Scientist: The target is a phage protein, or possibly one domain of it, and the binder is a nanobody, numbered sequentially along its chain.

Target: MAKYRKKPVEVEAFLFDVDPAPDWFIEKTNSREIVLGYEMDSVFCLIPTLEGQMYGSAGDYIIKGIQGEIYPCKADIFEATYEKVE

Starting nanobody: QVQLQESGGGLVQAGGSLRLSCAASGNFLIFFGRGWYRQAPGKEREFVAAINSRRITSYADSVKGRFTISRDNAKNTVYLQMNSLKPEDTAVYYCASILQDYWGQGTQVTVSS

Predicted complex (target, then binder):
């Protein structure tokens, strides 16, 4: 079988409700495009995407993709598939 | 409308301590994370410390071990205990939400040598 290596890309990301959010996220919460809520002592967000509305929990990464799309990712999945490039 | 109000700033000698308070009005902020930022004259605003809804904290490297952030949800207030103050800590300190664009007016902290 053929093996493939994914071309590297860099994205911006932060830990939701752990790190201070970057300006590109705060703009969306200010405009209410991203909705913040609170449930069971934890903050969540609802993020509109082309695939539908996605649910982000505290401690998930929020990613800004190379096309500007914003979406959540579970921390264990993010850490298994991304590395910090600083 | 949400308002954040800082207090506790002032003039203190190097090595001294101050405790800043950030009181919030409005129901939504009782559960949301807040942080402290500071801006010295001629410099960009920089992150100092944050505490989230579950009391998980983060600190800038320059203040670790000297500053402690905490929260009292009954009073809807976040505190910044600043110990071992240095002249480099002189700045206007702002309280802000970590997830939304809500900011206090700032409180001046001046550390004399």
């Amino acid at each position: 079988m053929a093996k493939y290596r994914k071309k590297p890309v860099e994205v911006e990301a932060f830990l939701f409700d752990v790190d201070p959010a970057p300006d590109w996220f705060i703009e969306k919460t200010n405009s209410r495009e991203i909705v913040l809520g609170y449930e069971m002592d934890s903050v969540f967000c609802l993020i509109p995407t082309l695939e539908g509305q996605m649910y982000g929990s505290a401690g998930d990464y929020i990613i800004k993709g190379i096309q500007g799309e914003i979406y959540p990712c579970k921390a264990d999945i993010f850490e298994a598939t991304y590395e910090k490039v600083e | 409308q949400v308002q954040l109000q800082e207090s506790g700033g002032g003039l203190v000698q190097a090595g001294g301590s101050l405790r800043l308070s950030c009181a919030a009005s409005g129901n939504f902020l009782i559960f949301f994370g807040r942080g402290w930022y500071r801006q010295a004259p001629g410099k960009e605003r920089e992150f100092v410390a944050a505490i989230n809804s579950r009391r998980i904290t983060s600190y800038a490297d320059s203040v670790k071990g000297r500053f402690t952030i905490s929260r009292d949800n009954a009073k809807n207030t976040v505190y910044l205990q600043m110990n071992s103050l240095k002249p480099e800590d002189t700045a206007v300190y702002y309280c802000a939400s970590i997830l939304q664009d809500y900011w206090g007016q700032g409180t001046q902290v001046t550390v004399s040598s």

Where does it sit?

Colleague: On a site spanning the target's F16–A21 loop, helical residues including I26, T29 and N30, and strand residues including L36, Y38 and V43. All structures and binding outcomes here are computational estimates, and none has been measured. We compare each candidate with the reference, the best design so far.

Scientist: Does Q100P, in CDR3, make a better or a worse binder?

Colleague: A worse one, by prediction. The binder's Q100 rests against target L36, but with proline no reliable pose emerges. Proline restricts the backbone and removes its amide hydrogen, which may disturb a loop whose neighbouring residues make backbone hydrogen bonds to the target.

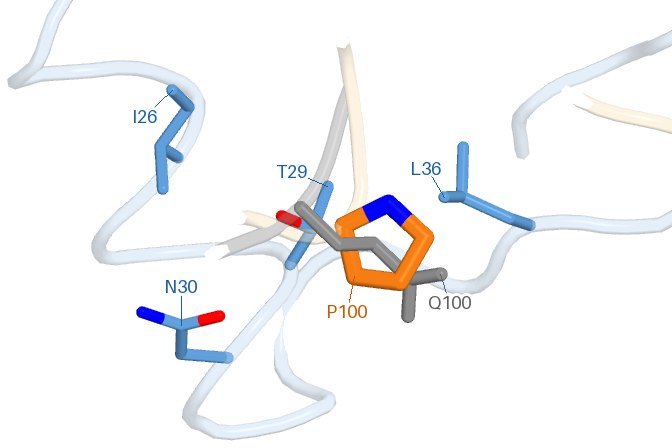
Q100P, laid onto the earlier design's pose near target I26, T29, N30 and L36, with the old side chain gray, the new one orange and target residues blue. Throughout, dashed lines are the polar contacts of just the one model drawn; the description keeps to bonds found in a majority of the models.

Scientist: Briefly, Q100I and binding?

Colleague: It improves predicted binding and becomes the reference. Where glutamine leaned on target L36, isoleucine just grazes I26, T29, N30 and L36. Elsewhere, the binder's G33 backbone gains a hydrogen bond to target D17, and binder I56 meets target V18. Binder S53 trades its bond to D17 for one to the target's D41 backbone. The benefit may come from this resettling as much as from the nonpolar side chain itself.

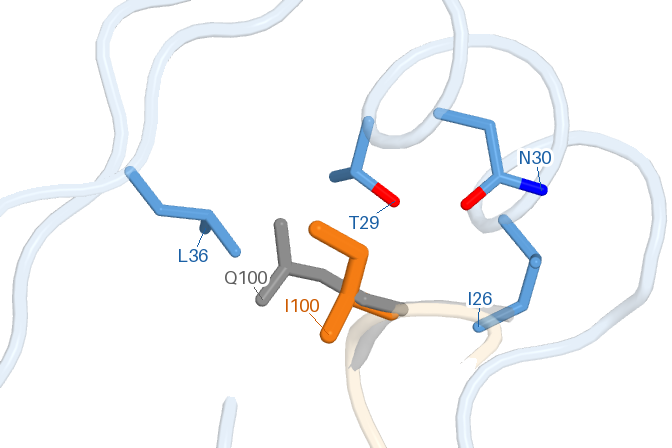
Q100I beside target I26, T29, N30 and L36.

Scientist: Is F31Y with D101L a neutral change?

Colleague: No, it's predicted to be very detrimental. In the reference, F31 in CDR1 lies against target Y38, and the D101 backbone in CDR3 bonds to target N30. The candidate adds a hydroxyl to one and strips the charge from the other, and has no dependable pose. Either edit could be responsible.

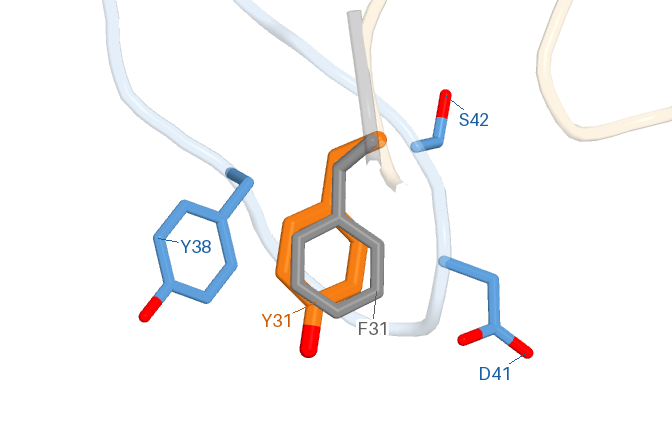
F31Y near target Y38, D41 and S42.

Scientist: What verdict would you give S58W, in CDR2?

Colleague: Strongly unfavourable; modelled binding drops sharply. The binder's small serine hydrogen-bonds to the backbone of target V18. Tryptophan removes that hydroxyl and probably crowds the target loop, though the placement is too uncertain to confirm a clash.

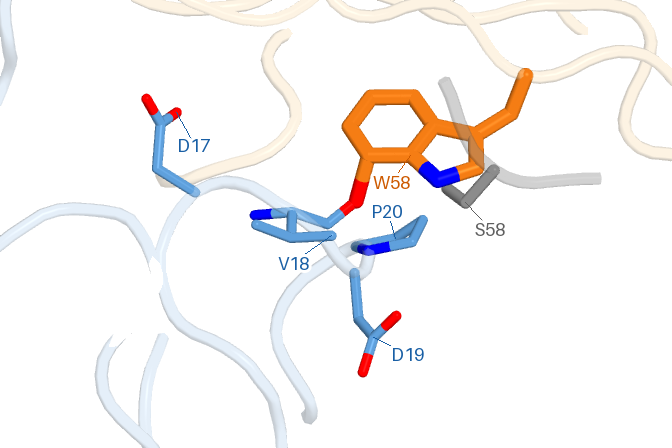
S58W beside target D17, V18, D19 and P20.

Scientist: Does the candidate with R54G and L99P gain or lose affinity?

Colleague: It loses a great deal of predicted affinity. R54 in CDR2 has no lasting target contact, whereas L99 in CDR3 nestles against target F16, D17 and L36 and bonds to T29 through its backbone. No convincing complex remains. Proline at such a well-connected position is the likelier cause, but glycine could also loosen CDR2.

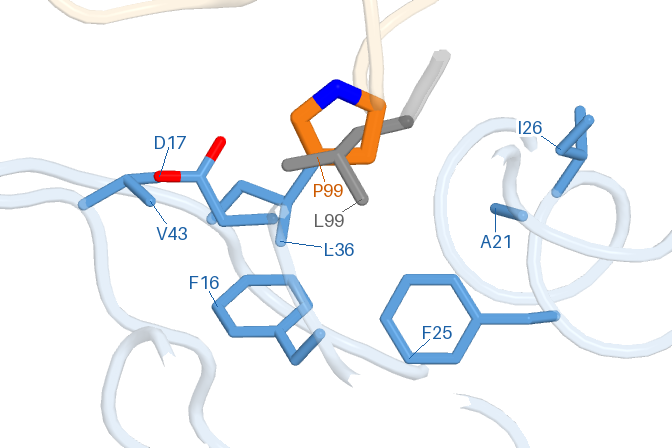
L99P among target F16, D17, A21, F25, I26, L36 and V43.

Scientist: Is the binder better or worse with L99D and I100T?

Colleague: Much worse in the prediction, with no settled pose. Aspartate puts a negative charge where leucine met the target's hydrophobic F16 and L36 and acidic D17. Threonine makes the lightly touching position 100 more polar. Both plausibly suit this patch poorly, but their effects can't be separated.

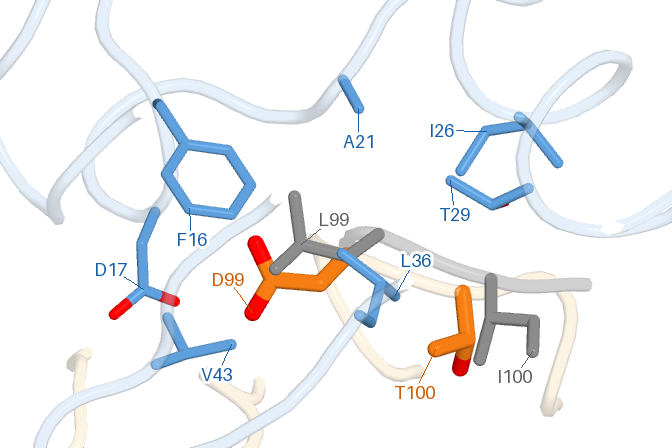
L99D and I100T near target F16, D17, A21, I26, T29, L36 and V43.

Scientist: What do N52D and R54N together do to binding?

Colleague: They severely impair computed binding. N52 in CDR2 sits against target D17 and hydrogen-bonds to its backbone, while R54 has no regular partner. The candidate can't be placed reliably. Adding a negative charge and removing a positive one near an acidic loop may be the trouble, although neither edit is isolated.

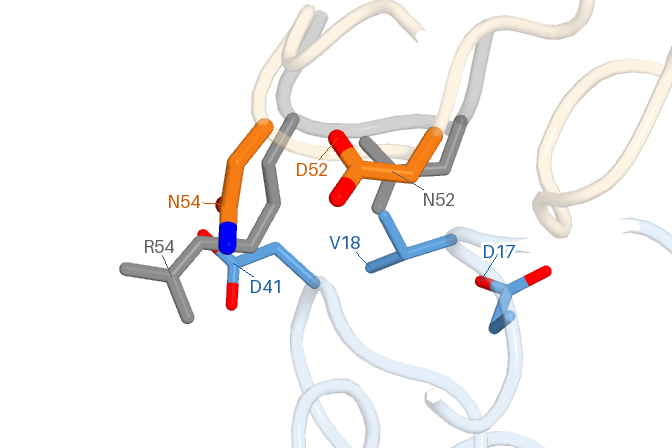
N52D and R54N, laid onto the earlier design's pose near target D17, V18 and D41.

Scientist: Is I98V, in CDR3, neutral?

Colleague: No, it's expected to be detrimental. The binder's I98 covers target D17, V18 and P20 and makes a backbone-to-backbone hydrogen bond with A21. Valine, one carbon smaller, keeps only the D17 contact. Binder N52 and S58 also lose their bonds to the target backbone, and F32 leaves target L36. New contacts, including binder F28 with target Y38 and binder S58 with target D19, apparently don't compensate.

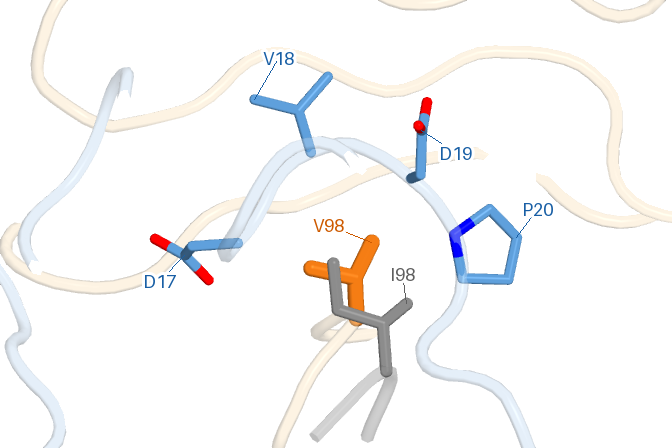
I98V beside target D17, V18, D19 and P20.

Scientist: And your verdict on I98W?

Colleague: Very unfavourable; predicted binding falls steeply. Isoleucine's fit against the target's D17–A21 stretch gives way to no trustworthy pose. Since both a smaller and a larger hydrophobic residue do worse, shape seems to matter here as well as hydrophobicity.

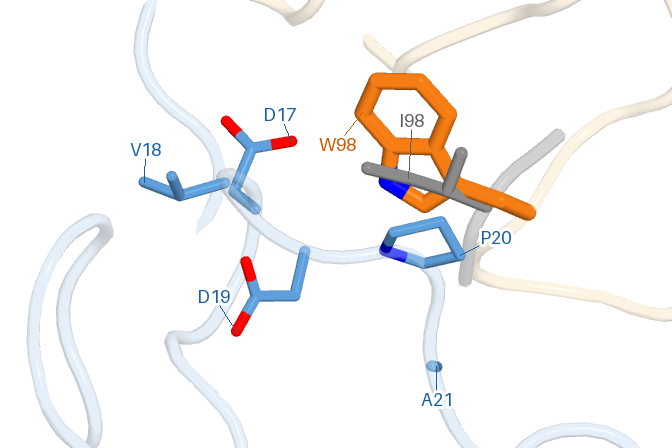
I98W beside target D17, V18, D19, P20 and A21.

Scientist: Does F31E with L99R gain or lose affinity?

Colleague: It loses heavily in computed affinity, and its position on the target is unresolved. Glutamate replaces the ring against target Y38, and arginine replaces the leucine against target F16 and L36. Burying either charge could be costly, so neither can be singled out.

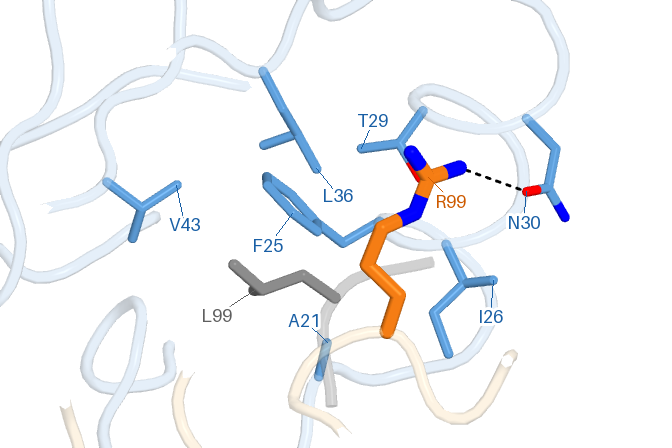
L99R among target A21, F25, I26, T29, N30, L36 and V43.

Scientist: Does F31H alone make a better or a worse binder?

Colleague: A better one, as modelled, and it becomes the reference with Q100I retained. Histidine lies against target Y38 as phenylalanine did. Binder F32 now also reaches target G37, and binder L99 reaches target F25, while S53 loses its bond to the target's D41 backbone. The smaller, more polar ring may let the neighbouring side chains seat more closely.

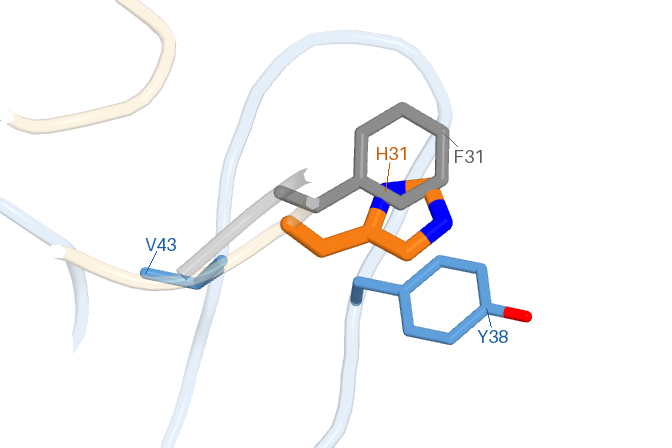
F31H near target Y38 and V43.

Scientist: How about the reversal, I100Q, and binding?

Colleague: It greatly impairs predicted binding. Isoleucine now contacts target T29 and L36, and glutamine keeps only L36. Binder S53 regains its bond to target D17, but G33 loses its own, and binder I56 and S58 both let go of target V18. This largely mirrors Q100I, suggesting that position 100 influences how the other loops sit.

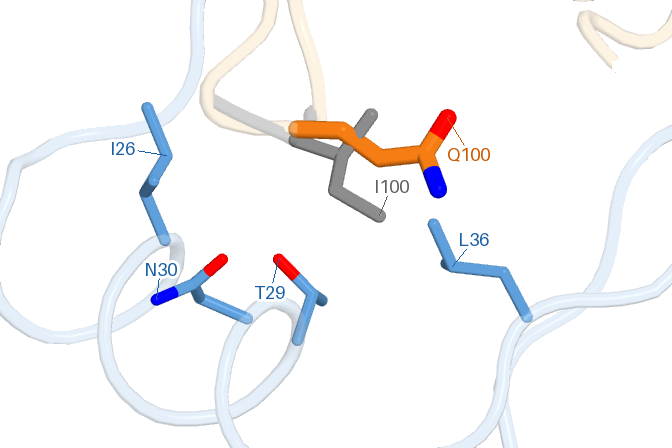
I100Q beside target I26, T29, N30 and L36.

Scientist: Is D101N neutral for binding?

Colleague: Yes, about neutral in the prediction, so the reference keeps D101. Asparagine loses some packing against target N30 but preserves the hydrogen bond to it. That bond uses the binder's backbone, which may be why the charge seems dispensable.

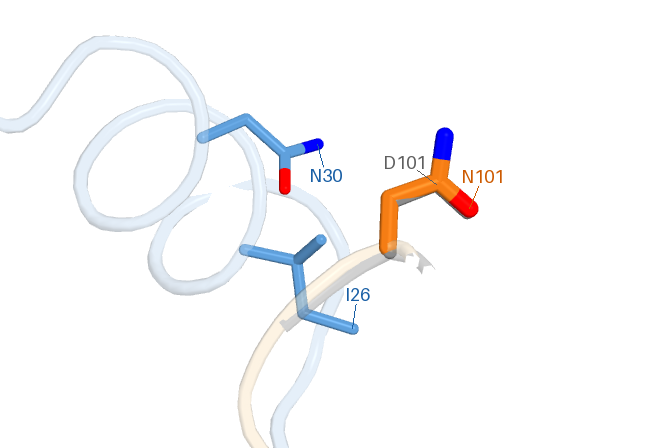
D101N near target I26 and N30.

Scientist: What's the verdict on R34L with S53R?

Colleague: Favourable; computed binding goes up, and both edits join the reference. Neither position 34 in CDR1 nor 53 in CDR2 holds a consistent target contact, before or after. The binder's N27 does gain a backbone hydrogen bond to target Y38. The effect may be indirect, through loop shape, but the contacts don't explain how or which edit matters.

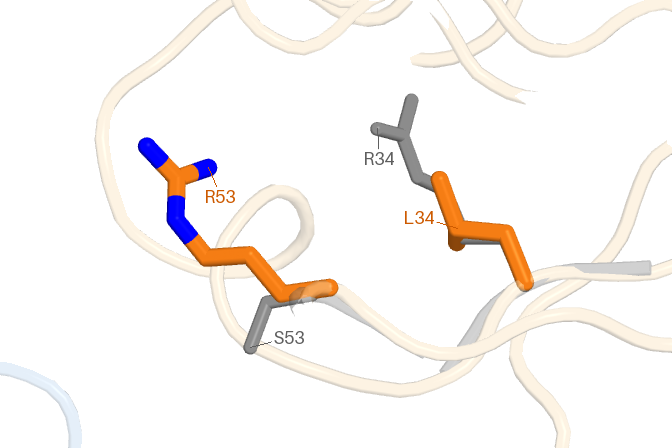
R34L and S53R, with no target residue close enough to be drawn.

Scientist: Does I100H gain or lose affinity?

Colleague: It loses much of its predicted affinity. Like glutamine, histidine keeps the contact with target L36 but gives up T29. That is a small visible change for so large a drop, though it fits a preference for a branched, nonpolar side chain here.

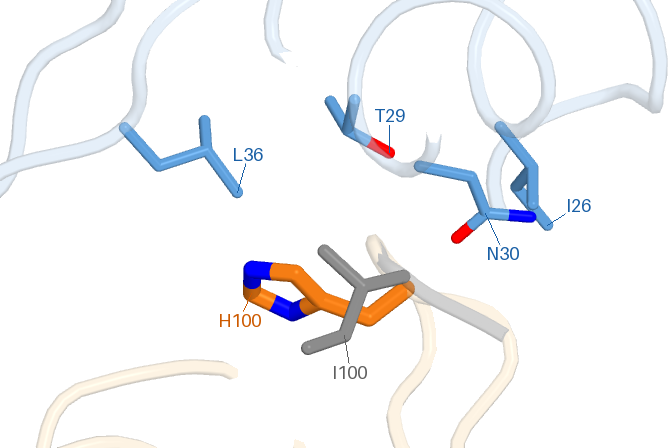
I100H beside target I26, T29, N30 and L36.

Scientist: On this reference, does I98V make a better or a worse binder?

Colleague: A far worse one, computationally. This time valine keeps target D17, P20 and the backbone bond with A21, but it again loses V18, and binder S58 again loses its bond to the V18 backbone. That repetition suggests isoleucine's extra carbon helps secure this part of the target loop.

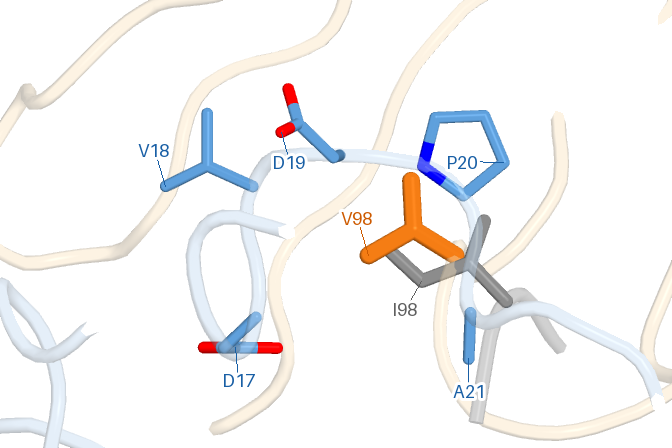
I98V beside target D17, V18, D19, P20 and A21.

Scientist: Which design comes out best overall?

Colleague: The one carrying F31H, R34L, S53R and Q100I. It is predicted to bind far better than the starting nanobody, and its interface is modelled with confidence.

Its sequence: QVQLQESGGGLVQAGGSLRLSCAASGNFLIHFGLGWYRQAPGKEREFVAAINRRRITSYADSVKGRFTISRDNAKNTVYLQMNSLKPEDTAVYYCASILIDYWGQGTQVTVSS

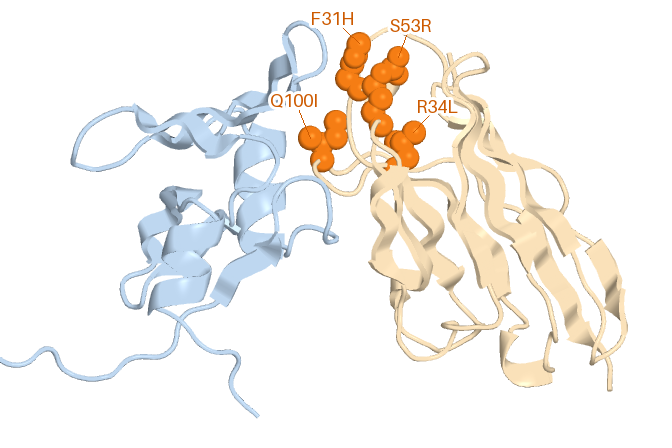
The whole final complex, with the target pale blue, the binder pale orange and side chains that differ from the start as orange spheres.

Scientist: So what does this target want from a binder?

Colleague: The predictions favour a closely fitted hydrophobic CDR3: I98 against target D17, V18 and P20, L99 against F16, F25 and L36, and I100 against T29 and L36. Backbone hydrogen bonds tie this loop to target A21, T29 and N30, and binder position 101 accepts aspartate or asparagine.

In CDR1, they favour rings around target Y38, with histidine preferred over phenylalanine at 31, flanked by F28 and F32. The target's D17–V18 stretch takes hydrogen bonds from the binder's G33 backbone and the small polar N52 and S58, while binder I56 and framework F47 cover V18 and P20. L34 and R53 are supported only as a pair.

The predictions argue against valine or tryptophan at 98, tryptophan at 58, and proline, glutamine or histidine at 100. Proline at 99 and new charges at 31, 52 or 99 also look risky, though that evidence comes only from combined edits.